# Antibody edits against a Polaromonas tetratricopeptide repeat protein

The target is a tetratricopeptide repeat-containing protein from Polaromonas sp. YR568, possibly a single domain of it: MAPGDFYMLGSLQAEMKKIEPAIHSLEHEIQLSLTLSESYYLCSSAIILASLLIEAGDIPEAKKILKLVDPGEGGFIPHVGYKTKVELLARVEEKLKK

Starting antibody Fv, numbered sequentially along each chain: VH: QVQLVQSGAEVKKPGSSVKVSCKASGGTFSQFIISWVRQAPGQGLEWMGWIALLYGFTNYAQKFQGRVIITADESSNTAYMELNSLKSEDTAVYYCAKPLIVDDPYGTYPSPGLLGIWGQGTMVTVSS VL: DIVLTQTPLSLPVSLGDQASISCRSSQSLEDSSGNIYLHWYLQKPGQSPKLLIYKASNRASGVPDRFSGSGSGTDFTLKISRVEAEDLGVYFCSQGRFLRPTTFGAGTKLELK

A model of the two together, with the target as the first chain:
Amino acid sequence: MAPGDFYMLGSLQAEMKKIEPAIHSLEHEIQLSLTLSESYYLCSSAIILASLLIEAGDIPEAKKILKLVDPGEGGFIPHVGYKTKVELLARVEEKLKK
Amino acid sequence: QVQLVQSGAEVKKPGSSVKVSCKASGGTFSQFIISWVRQAPGQGLEWMGWIALLYGFTNYAQKFQGRVIITADESSNTAYMELNSLKSEDTAVYYCAKPLIVDDPYGTYPSPGLLGIWGQGTMVTVSS
Amino acid sequence: DIVLTQTPLSLPVSLGDQASISCRSSQSLEDSSGNIYLHWYLQKPGQSPKLLIYKASNRASGVPDRFSGSGSGTDFTLKISRVEAEDLGVYFCSQGRFLRPTTFGAGTKLELK
Repeated sequence: MAPGDFYMLGSLQAEMKKIEPAIHSLEHEIQLSLTLSESYYLCSSAIILASLLIEAGDIPEAKKILKLVDPGEGGFIPHVGYKTKVELLARVEEKLKK
Repeated sequence: QVQLVQSGAEVKKPGSSVKVSCKASGGTFSQFIISWVRQAPGQGLEWMGWIALLYGFTNYAQKFQGRVIITADESSNTAYMELNSLKSEDTAVYYCAKPLIVDDPYGTYPSPGLLGIWGQGTMVTVSS
Repeated sequence: DIVLTQTPLSLPVSLGDQASISCRSSQSLEDSSGNIYLHWYLQKPGQSPKLLIYKASNRASGVPDRFSGSGSGTDFTLKISRVEAEDLGVYFCSQGRFLRPTTFGAGTKLELK
């Protein structure tokens, strides 16, 4: 498996609504990326993973993952569309107020 | 070959803080993940958290969230674990550890839960 | 958090015996890609833990082939075919996946009868 393979798999699994497998695949891509000085898939994987965690109610983990995303960055999320870090943090706050 | 050498034993009073150091030699420190695990006398192992140095990314066990701070200084190849508001049940040996790099059909990657290299441990005693 | 239950907690043996240690997990430690994140450590008296077996069945560097690990899902076993004096100590199973809490079993003390 090369860098990005788990991102592609996780994105596909999210598209197919296989939520737990998608989470696991995206976590694996991020785990790989944390020791690479350059990774095109770190931000993309973090964005999708954070969105999946937010909707699953795992707010502490979603906030942790979003620390990997620079301000102003974002990415495409299956069934949701393009979202930025700021938009996902706003969603986190929505979930906390319930 | 990577080695981890920790700071010496400490005796602390309840309510104080301790900061244990973990100096790495070998490898490329900026790419390390450093985990912290403790062991109370006669007890099992308890994971506290880790830091991925390249991104400054930390992951803490919920039990220690708010009391533990894991940091690193790349200029000295040293990671630190600070535990605040010490209680007697915090008396333990504190270990730093580094994940192995897994090389399998899925690729080459660190596994933060797979601790292949351990420091020698630092005894922290909390007593009045 | 995933709870790991080791049995037995104490395992008295004679040198040359076969030894078997069980680790049961409250949740599967196998993902959909077949990765297993169950590991075994040995801690000898006065020493740091040392990695023995990783990913259920892989021996770490320098570990003798009398050690073997097996299992999948929630049930895992460490076996020592012929116990030697240097094998005495406390064995821990552990699990850890990225972003999830790492947890350890309570340990199994392998000791002489």

All structures and binding outcomes here are computer predictions, judged by how a model scores the interface, and none is measured.

## CDR-H3 and CDR-L3

What does heavy P110V do to the starting design?

It is predicted to weaken binding, so the starting design remains the parent, the best so far, on which each step builds. Heavy P110 rests against target T35, and its backbone hydrogen-bonds to target Q31. With valine, the model cannot place the antibody confidently, so contacts offer no explanation.

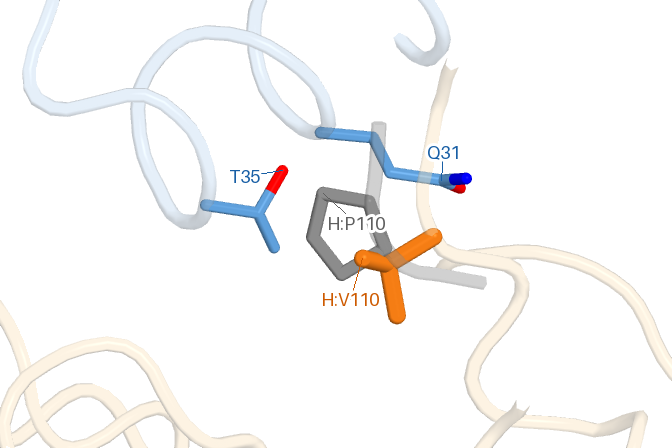
Heavy P110V beside target Q31 and T35, with the old side chain gray, the new one orange and target residues blue. Only one of the repeated predictions is pictured each time, with dashes for its possible hydrogen bonds; the text follows the consensus of the predictions, so the two can differ.

How does heavy Y109M + light R100F compare?

Predicted affinity decreases sharply. In the parent, heavy Y109 lies against target H28, and light R100 forms salt bridges with target E27 and D58. Phenylalanine cannot pair with those acids, a plausible cost, but the new pose is uncertain and neither edit is tested alone.

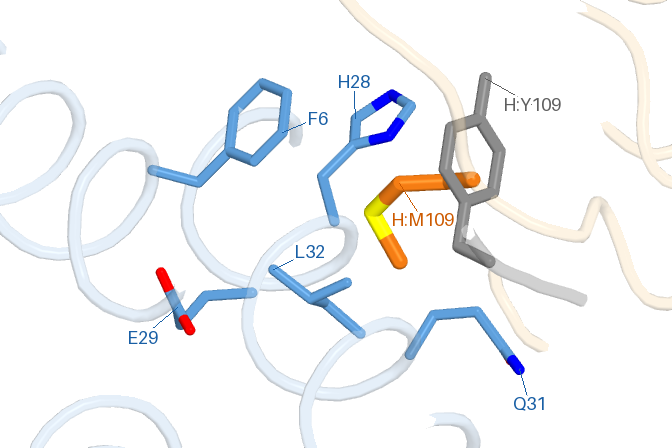
Heavy Y109M with target F6, H28, E29, Q31 and L32.

What follows from heavy S111L?

The variant is far inferior by the score. Heavy S111 only grazes target Q31, and no reliable complex emerges with leucine. The larger side chain may crowd the loop or change its shape.

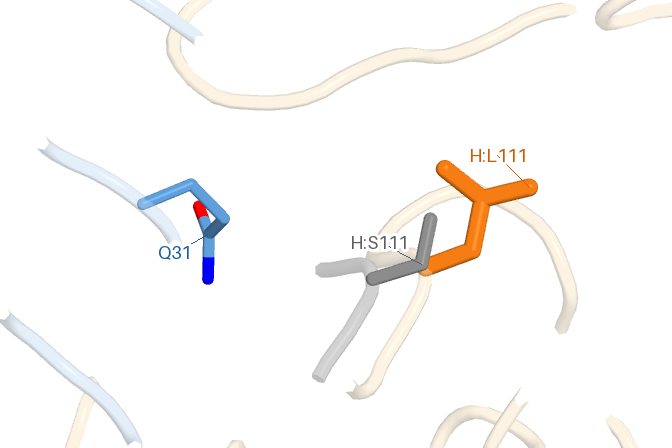
Heavy S111L with target Q31.

How does heavy P110D fare?

It is computed to be strongly unfavorable, and its binding geometry is unresolved. Aspartate puts a charge where proline meets target Q31 and T35. Partly burying that charge could explain why it fares worse than valine.

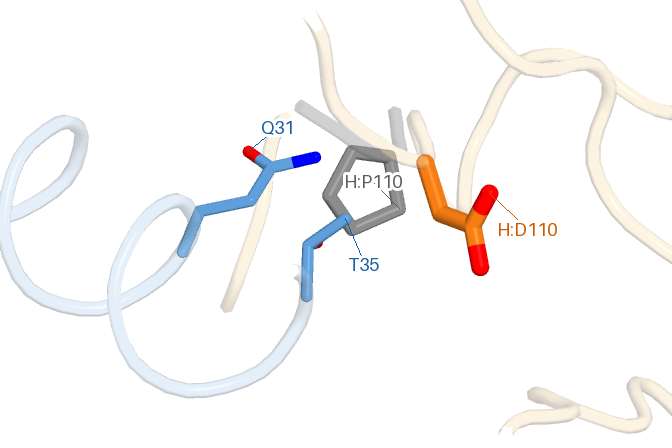
Heavy P110D with target Q31 and T35.

## The light-chain loops and CDR-H3

What is the effect of light S32I + R97N?

The pair is predicted to weaken binding greatly. Light S32 only skims target Q13 and P21, whereas light R97 lies against target H24, hydrogen-bonds to it and forms a salt bridge with target E27. Shorter, neutral asparagine cannot keep that bridge. Without a dependable pose or separate tests, however, the isoleucine may share the blame.

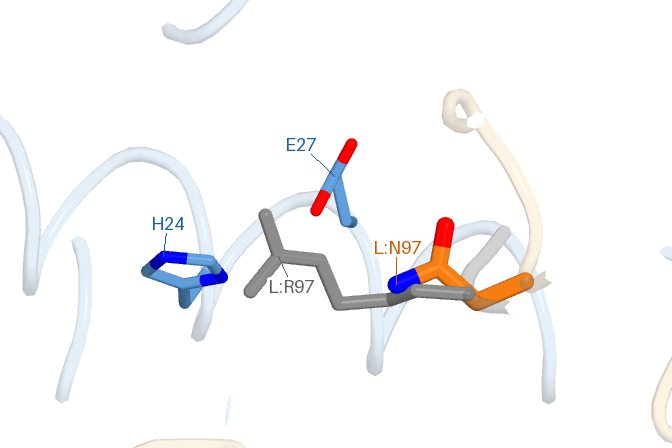
Light R97N with target H24 and E27.

Where does light D31E + F98I leave the design?

Predicted affinity is essentially unchanged, and the parent stays. Light D31 scarcely reaches target H24, but the longer glutamate contacts it and makes a hydrogen bond. Light F98 covers target E27, I30, Q31 and L34; isoleucine keeps E27 and Q31, adds H28 and gives up I30 and L34. Light L99 picks up target I30. Gains and losses may cancel.

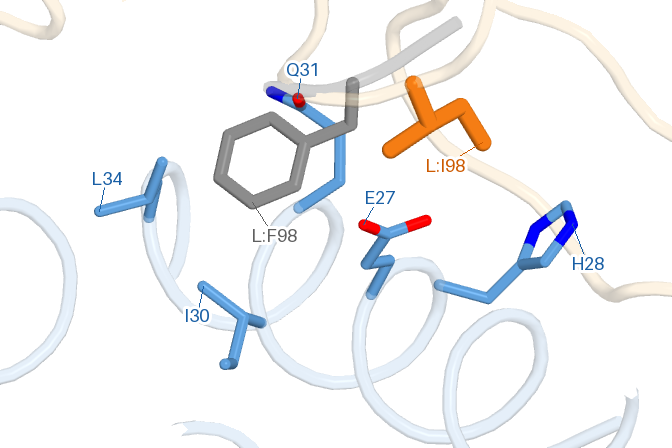
Light F98I with target E27, H28, I30, Q31 and L34.

What happens with light F98N + L99Y?

By the score, the result is markedly inferior, with no trustworthy pose. Polar asparagine replaces the ring lying on target I30 and L34, while a bulkier tyrosine replaces the leucine against target E27 and I65. Lost hydrophobic contact, crowding or both could be responsible.

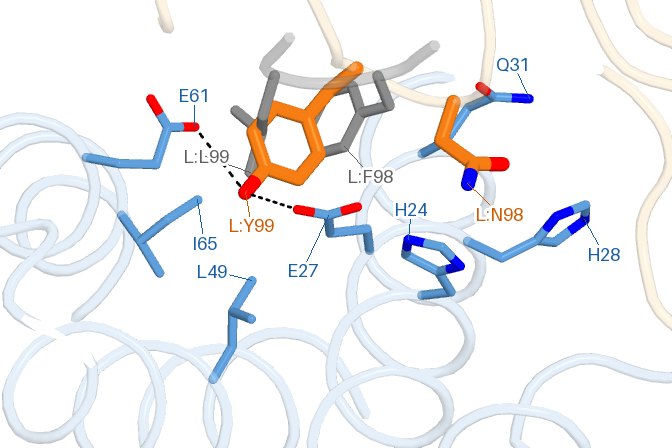
Light F98N + L99Y with target residues including E27, Q31, E61 and I65.

How does heavy S111H turn out?

It is computed to be unfavorable, though less so than leucine. The serine's faint contact with target Q31 gives way to an uncertain complex. Both larger replacements lose ground, suggesting that this position suits a small residue.

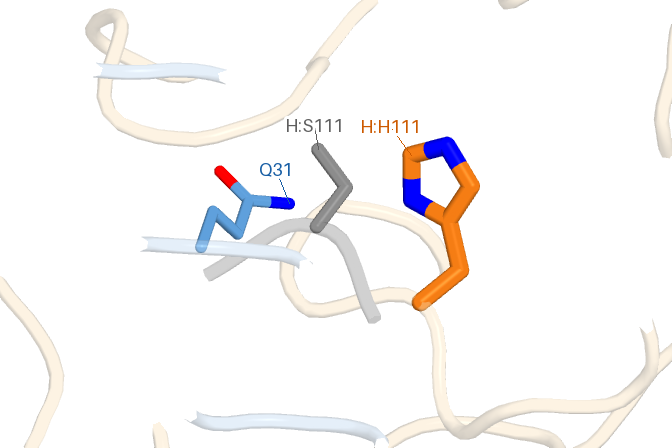
Heavy S111H with target Q31.

## CDR-H2 and the surrounding loops

What comes of heavy Y55K + P110V?

Predicted affinity increases, and this pair becomes the parent. Heavy Y55 touches target L34 and L42 and hydrogen-bonds to the backbone of target L36. Lysine keeps L42, reaches L68 and forms a salt bridge with D70: its hydrocarbon stem suits the leucines, and its charged tip suits the acid. Heavy V110 loses proline's backbone hydrogen bond but nestles against target Q31, L32 and T35.

Nearby contacts shift too: the heavy S30 backbone bonds to target S37, heavy I33 meets target L34, and heavy L54 trades target L36 for S39. Since P110V alone is unfavorable, the lysine probably drives the gain, although the edits may cooperate.

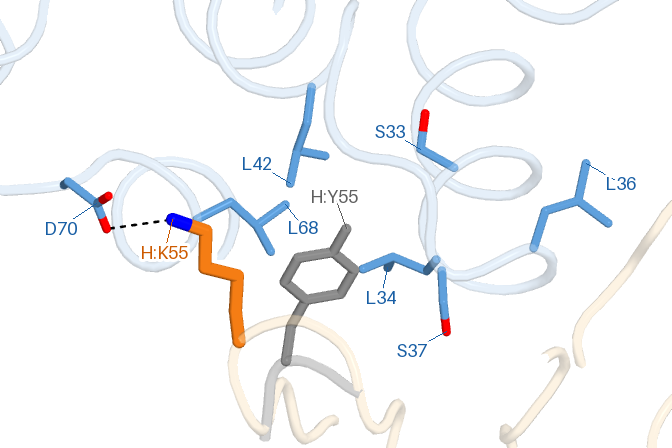
Heavy Y55K with target residues including L34, L36, L42, L68 and D70.

How does heavy A52L + G107V compare with this parent?

It is predicted to weaken binding substantially. Heavy A52 sits against target L34, and heavy G107 just brushes target M1. Both edits add bulk, and valine also restricts a flexible backbone. The model finds no convincing arrangement, so the cause stays open.

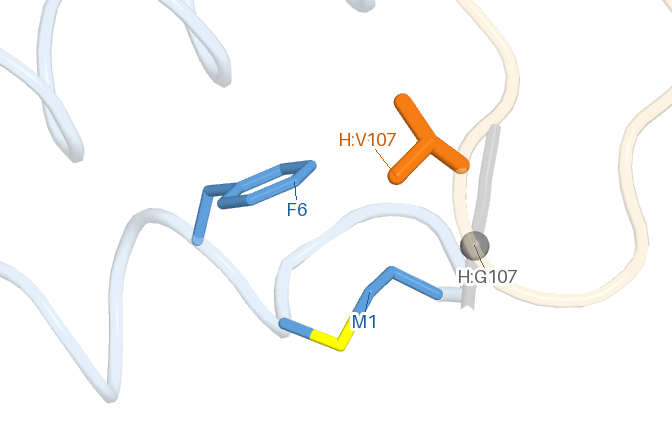
Heavy G107V with target M1 and F6.

What does heavy F57L + light Y37F do?

This step is inferior by the score. Heavy F57 spans target L34, K64 and L68, while leucine retains only L68. Light position 37 loses its marginal contact with target H28. Elsewhere, heavy W50 leaves target L34, heavy L54 leaves target S39, and light L99 leaves target E61. Thinner coverage of L34 is a plausible cause, but the edits are not separated.

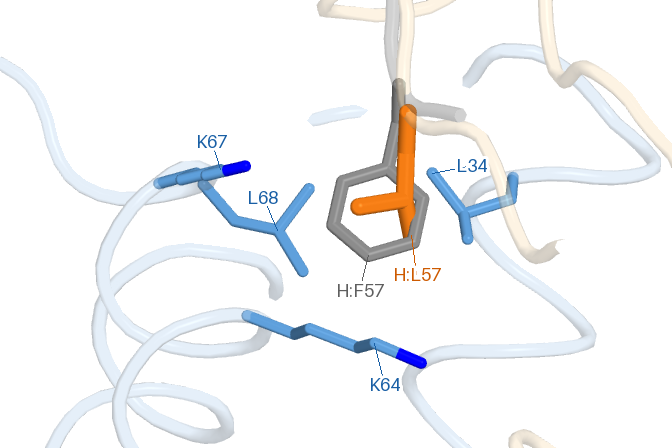
Heavy F57L with target L34, K64, K67 and L68.

What is the result of heavy P99Q?

It is predicted to strengthen binding and is carried forward. Heavy P99 has no consistent contact with the target, and glutamine only brushes target T35. That hardly explains the gain; removing proline may let the base of CDR-H3 settle differently.

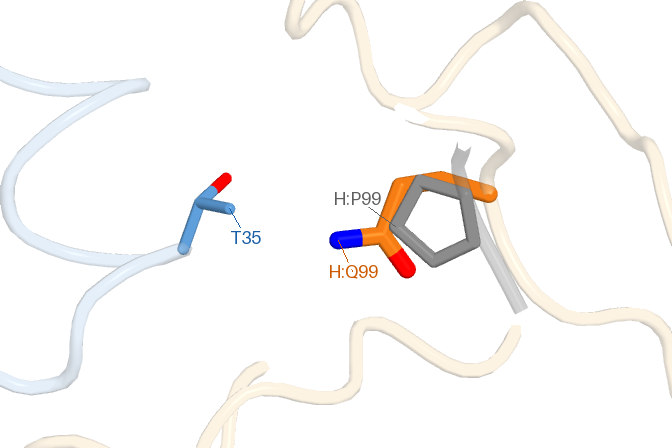
Heavy P99Q with target T35.

What happens when heavy K55Y is applied to that parent?

Predicted affinity decreases steeply. Tyrosine touches target L34 and L42 but lacks lysine's contact with L68 and its salt bridge to D70. Heavy L54 also loses target L42, while light S32 gains target P21. This single edit isolates the value of lysine here, probably owed to both its charge and its reach.

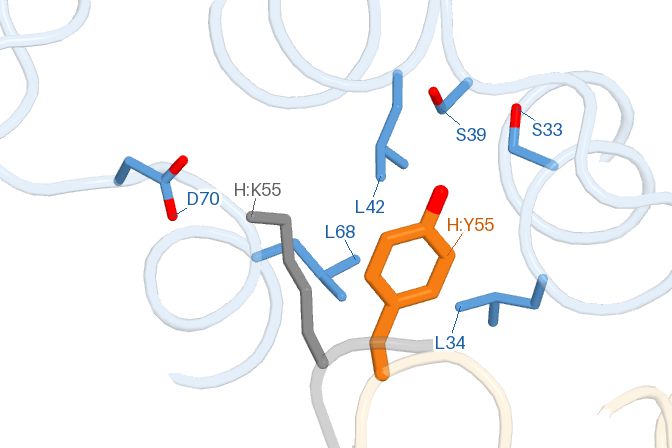
Heavy K55Y with target residues including L34, L42, L68 and D70.

How does heavy L54Q fare?

It is computed to be about neutral and is not kept. Glutamine preserves leucine's contacts with target L34 and S37, but exchanges L42 for a hydrogen bond to the E38 backbone. Heavy I101 gains target L36, light L99 gains target Q31, and heavy Y106 makes a backbone hydrogen bond with target M1. Bordering a target loop, position 54 seems to accept polar or hydrophobic contact.

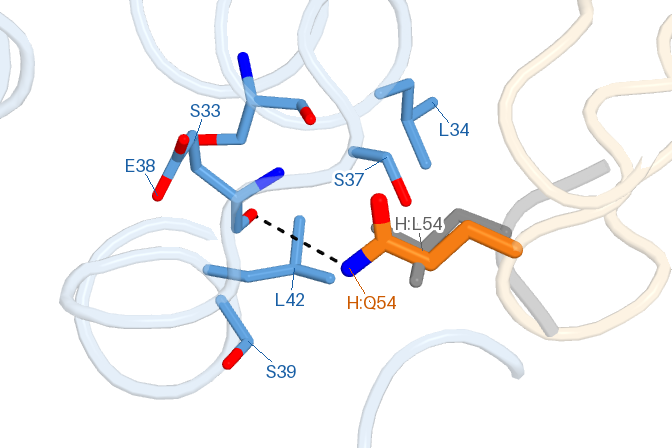
Heavy L54Q with target residues including L34, S37, E38 and L42.

What is the effect of heavy A52F?

It is computed to be highly unfavorable. Phenylalanine keeps alanine's contact with target L34 and adds Q31, but heavy W50, L54 and I101 lose target L34, L42 and T35, respectively. New contacts from heavy Y106 to target M1 and light S32 to target P21 do not compensate. The ring probably pushes its neighbors off the surface, which would also fit the result for the pair containing A52L.

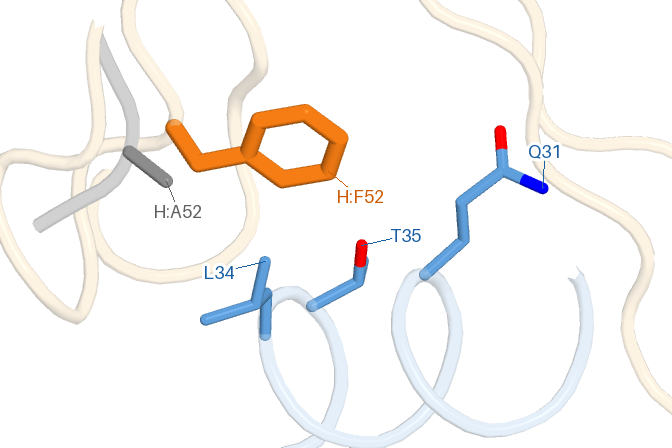
Heavy A52F with target Q31, L34 and T35.

## The whole interface

The best design carries heavy Y55K + P99Q + P110V. It is far superior to the start by the score, and its modelled interface is moderately confident.

Its sequence is: VH: QVQLVQSGAEVKKPGSSVKVSCKASGGTFSQFIISWVRQAPGQGLEWMGWIALLKGFTNYAQKFQGRVIITADESSNTAYMELNSLKSEDTAVYYCAKQLIVDDPYGTYVSPGLLGIWGQGTMVTVSS VL: DIVLTQTPLSLPVSLGDQASISCRSSQSLEDSSGNIYLHWYLQKPGQSPKLLIYKASNRASGVPDRFSGSGSGTDFTLKISRVEAEDLGVYFCSQGRFLRPTTFGAGTKLELK

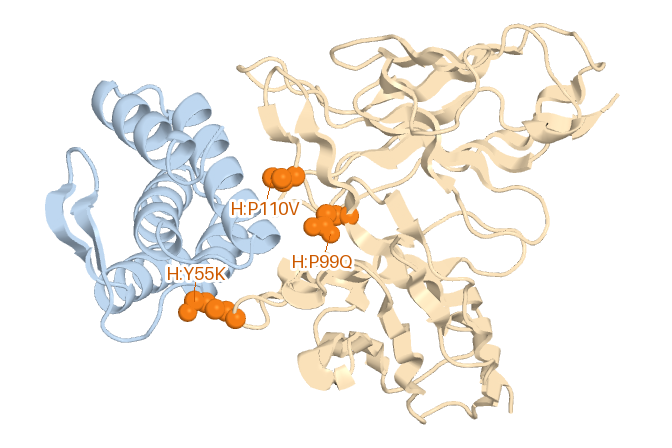
The final complex, with the target pale blue, the antibody pale orange and side chains that differ from the start as orange spheres.

## What the target wants

The predictions favor hydrophobic cover for target L34, supplied by heavy W50, A52, L54 and F57 and light F98. Heavy position 52 is best kept small, while heavy 54 tolerates glutamine. Light L99 extends the cover to target I65.

Around that patch, they favor long, positive side chains facing the target's acids. The clearest case is heavy K55, which crosses target L42 and L68 to reach D70. Light R97 pairs with target E27, and light R100 with target D58 and E61, though each arginine is tested only alongside another edit.

In CDR-H3, the predictions favor glutamine over proline at heavy 99 and a small serine at heavy 111. Heavy V110 fits against target Q31, L32 and T35, but is supported only in company with heavy K55. They argue against bulk at heavy 52 or 111, aspartate at heavy 110, and tyrosine in place of heavy K55.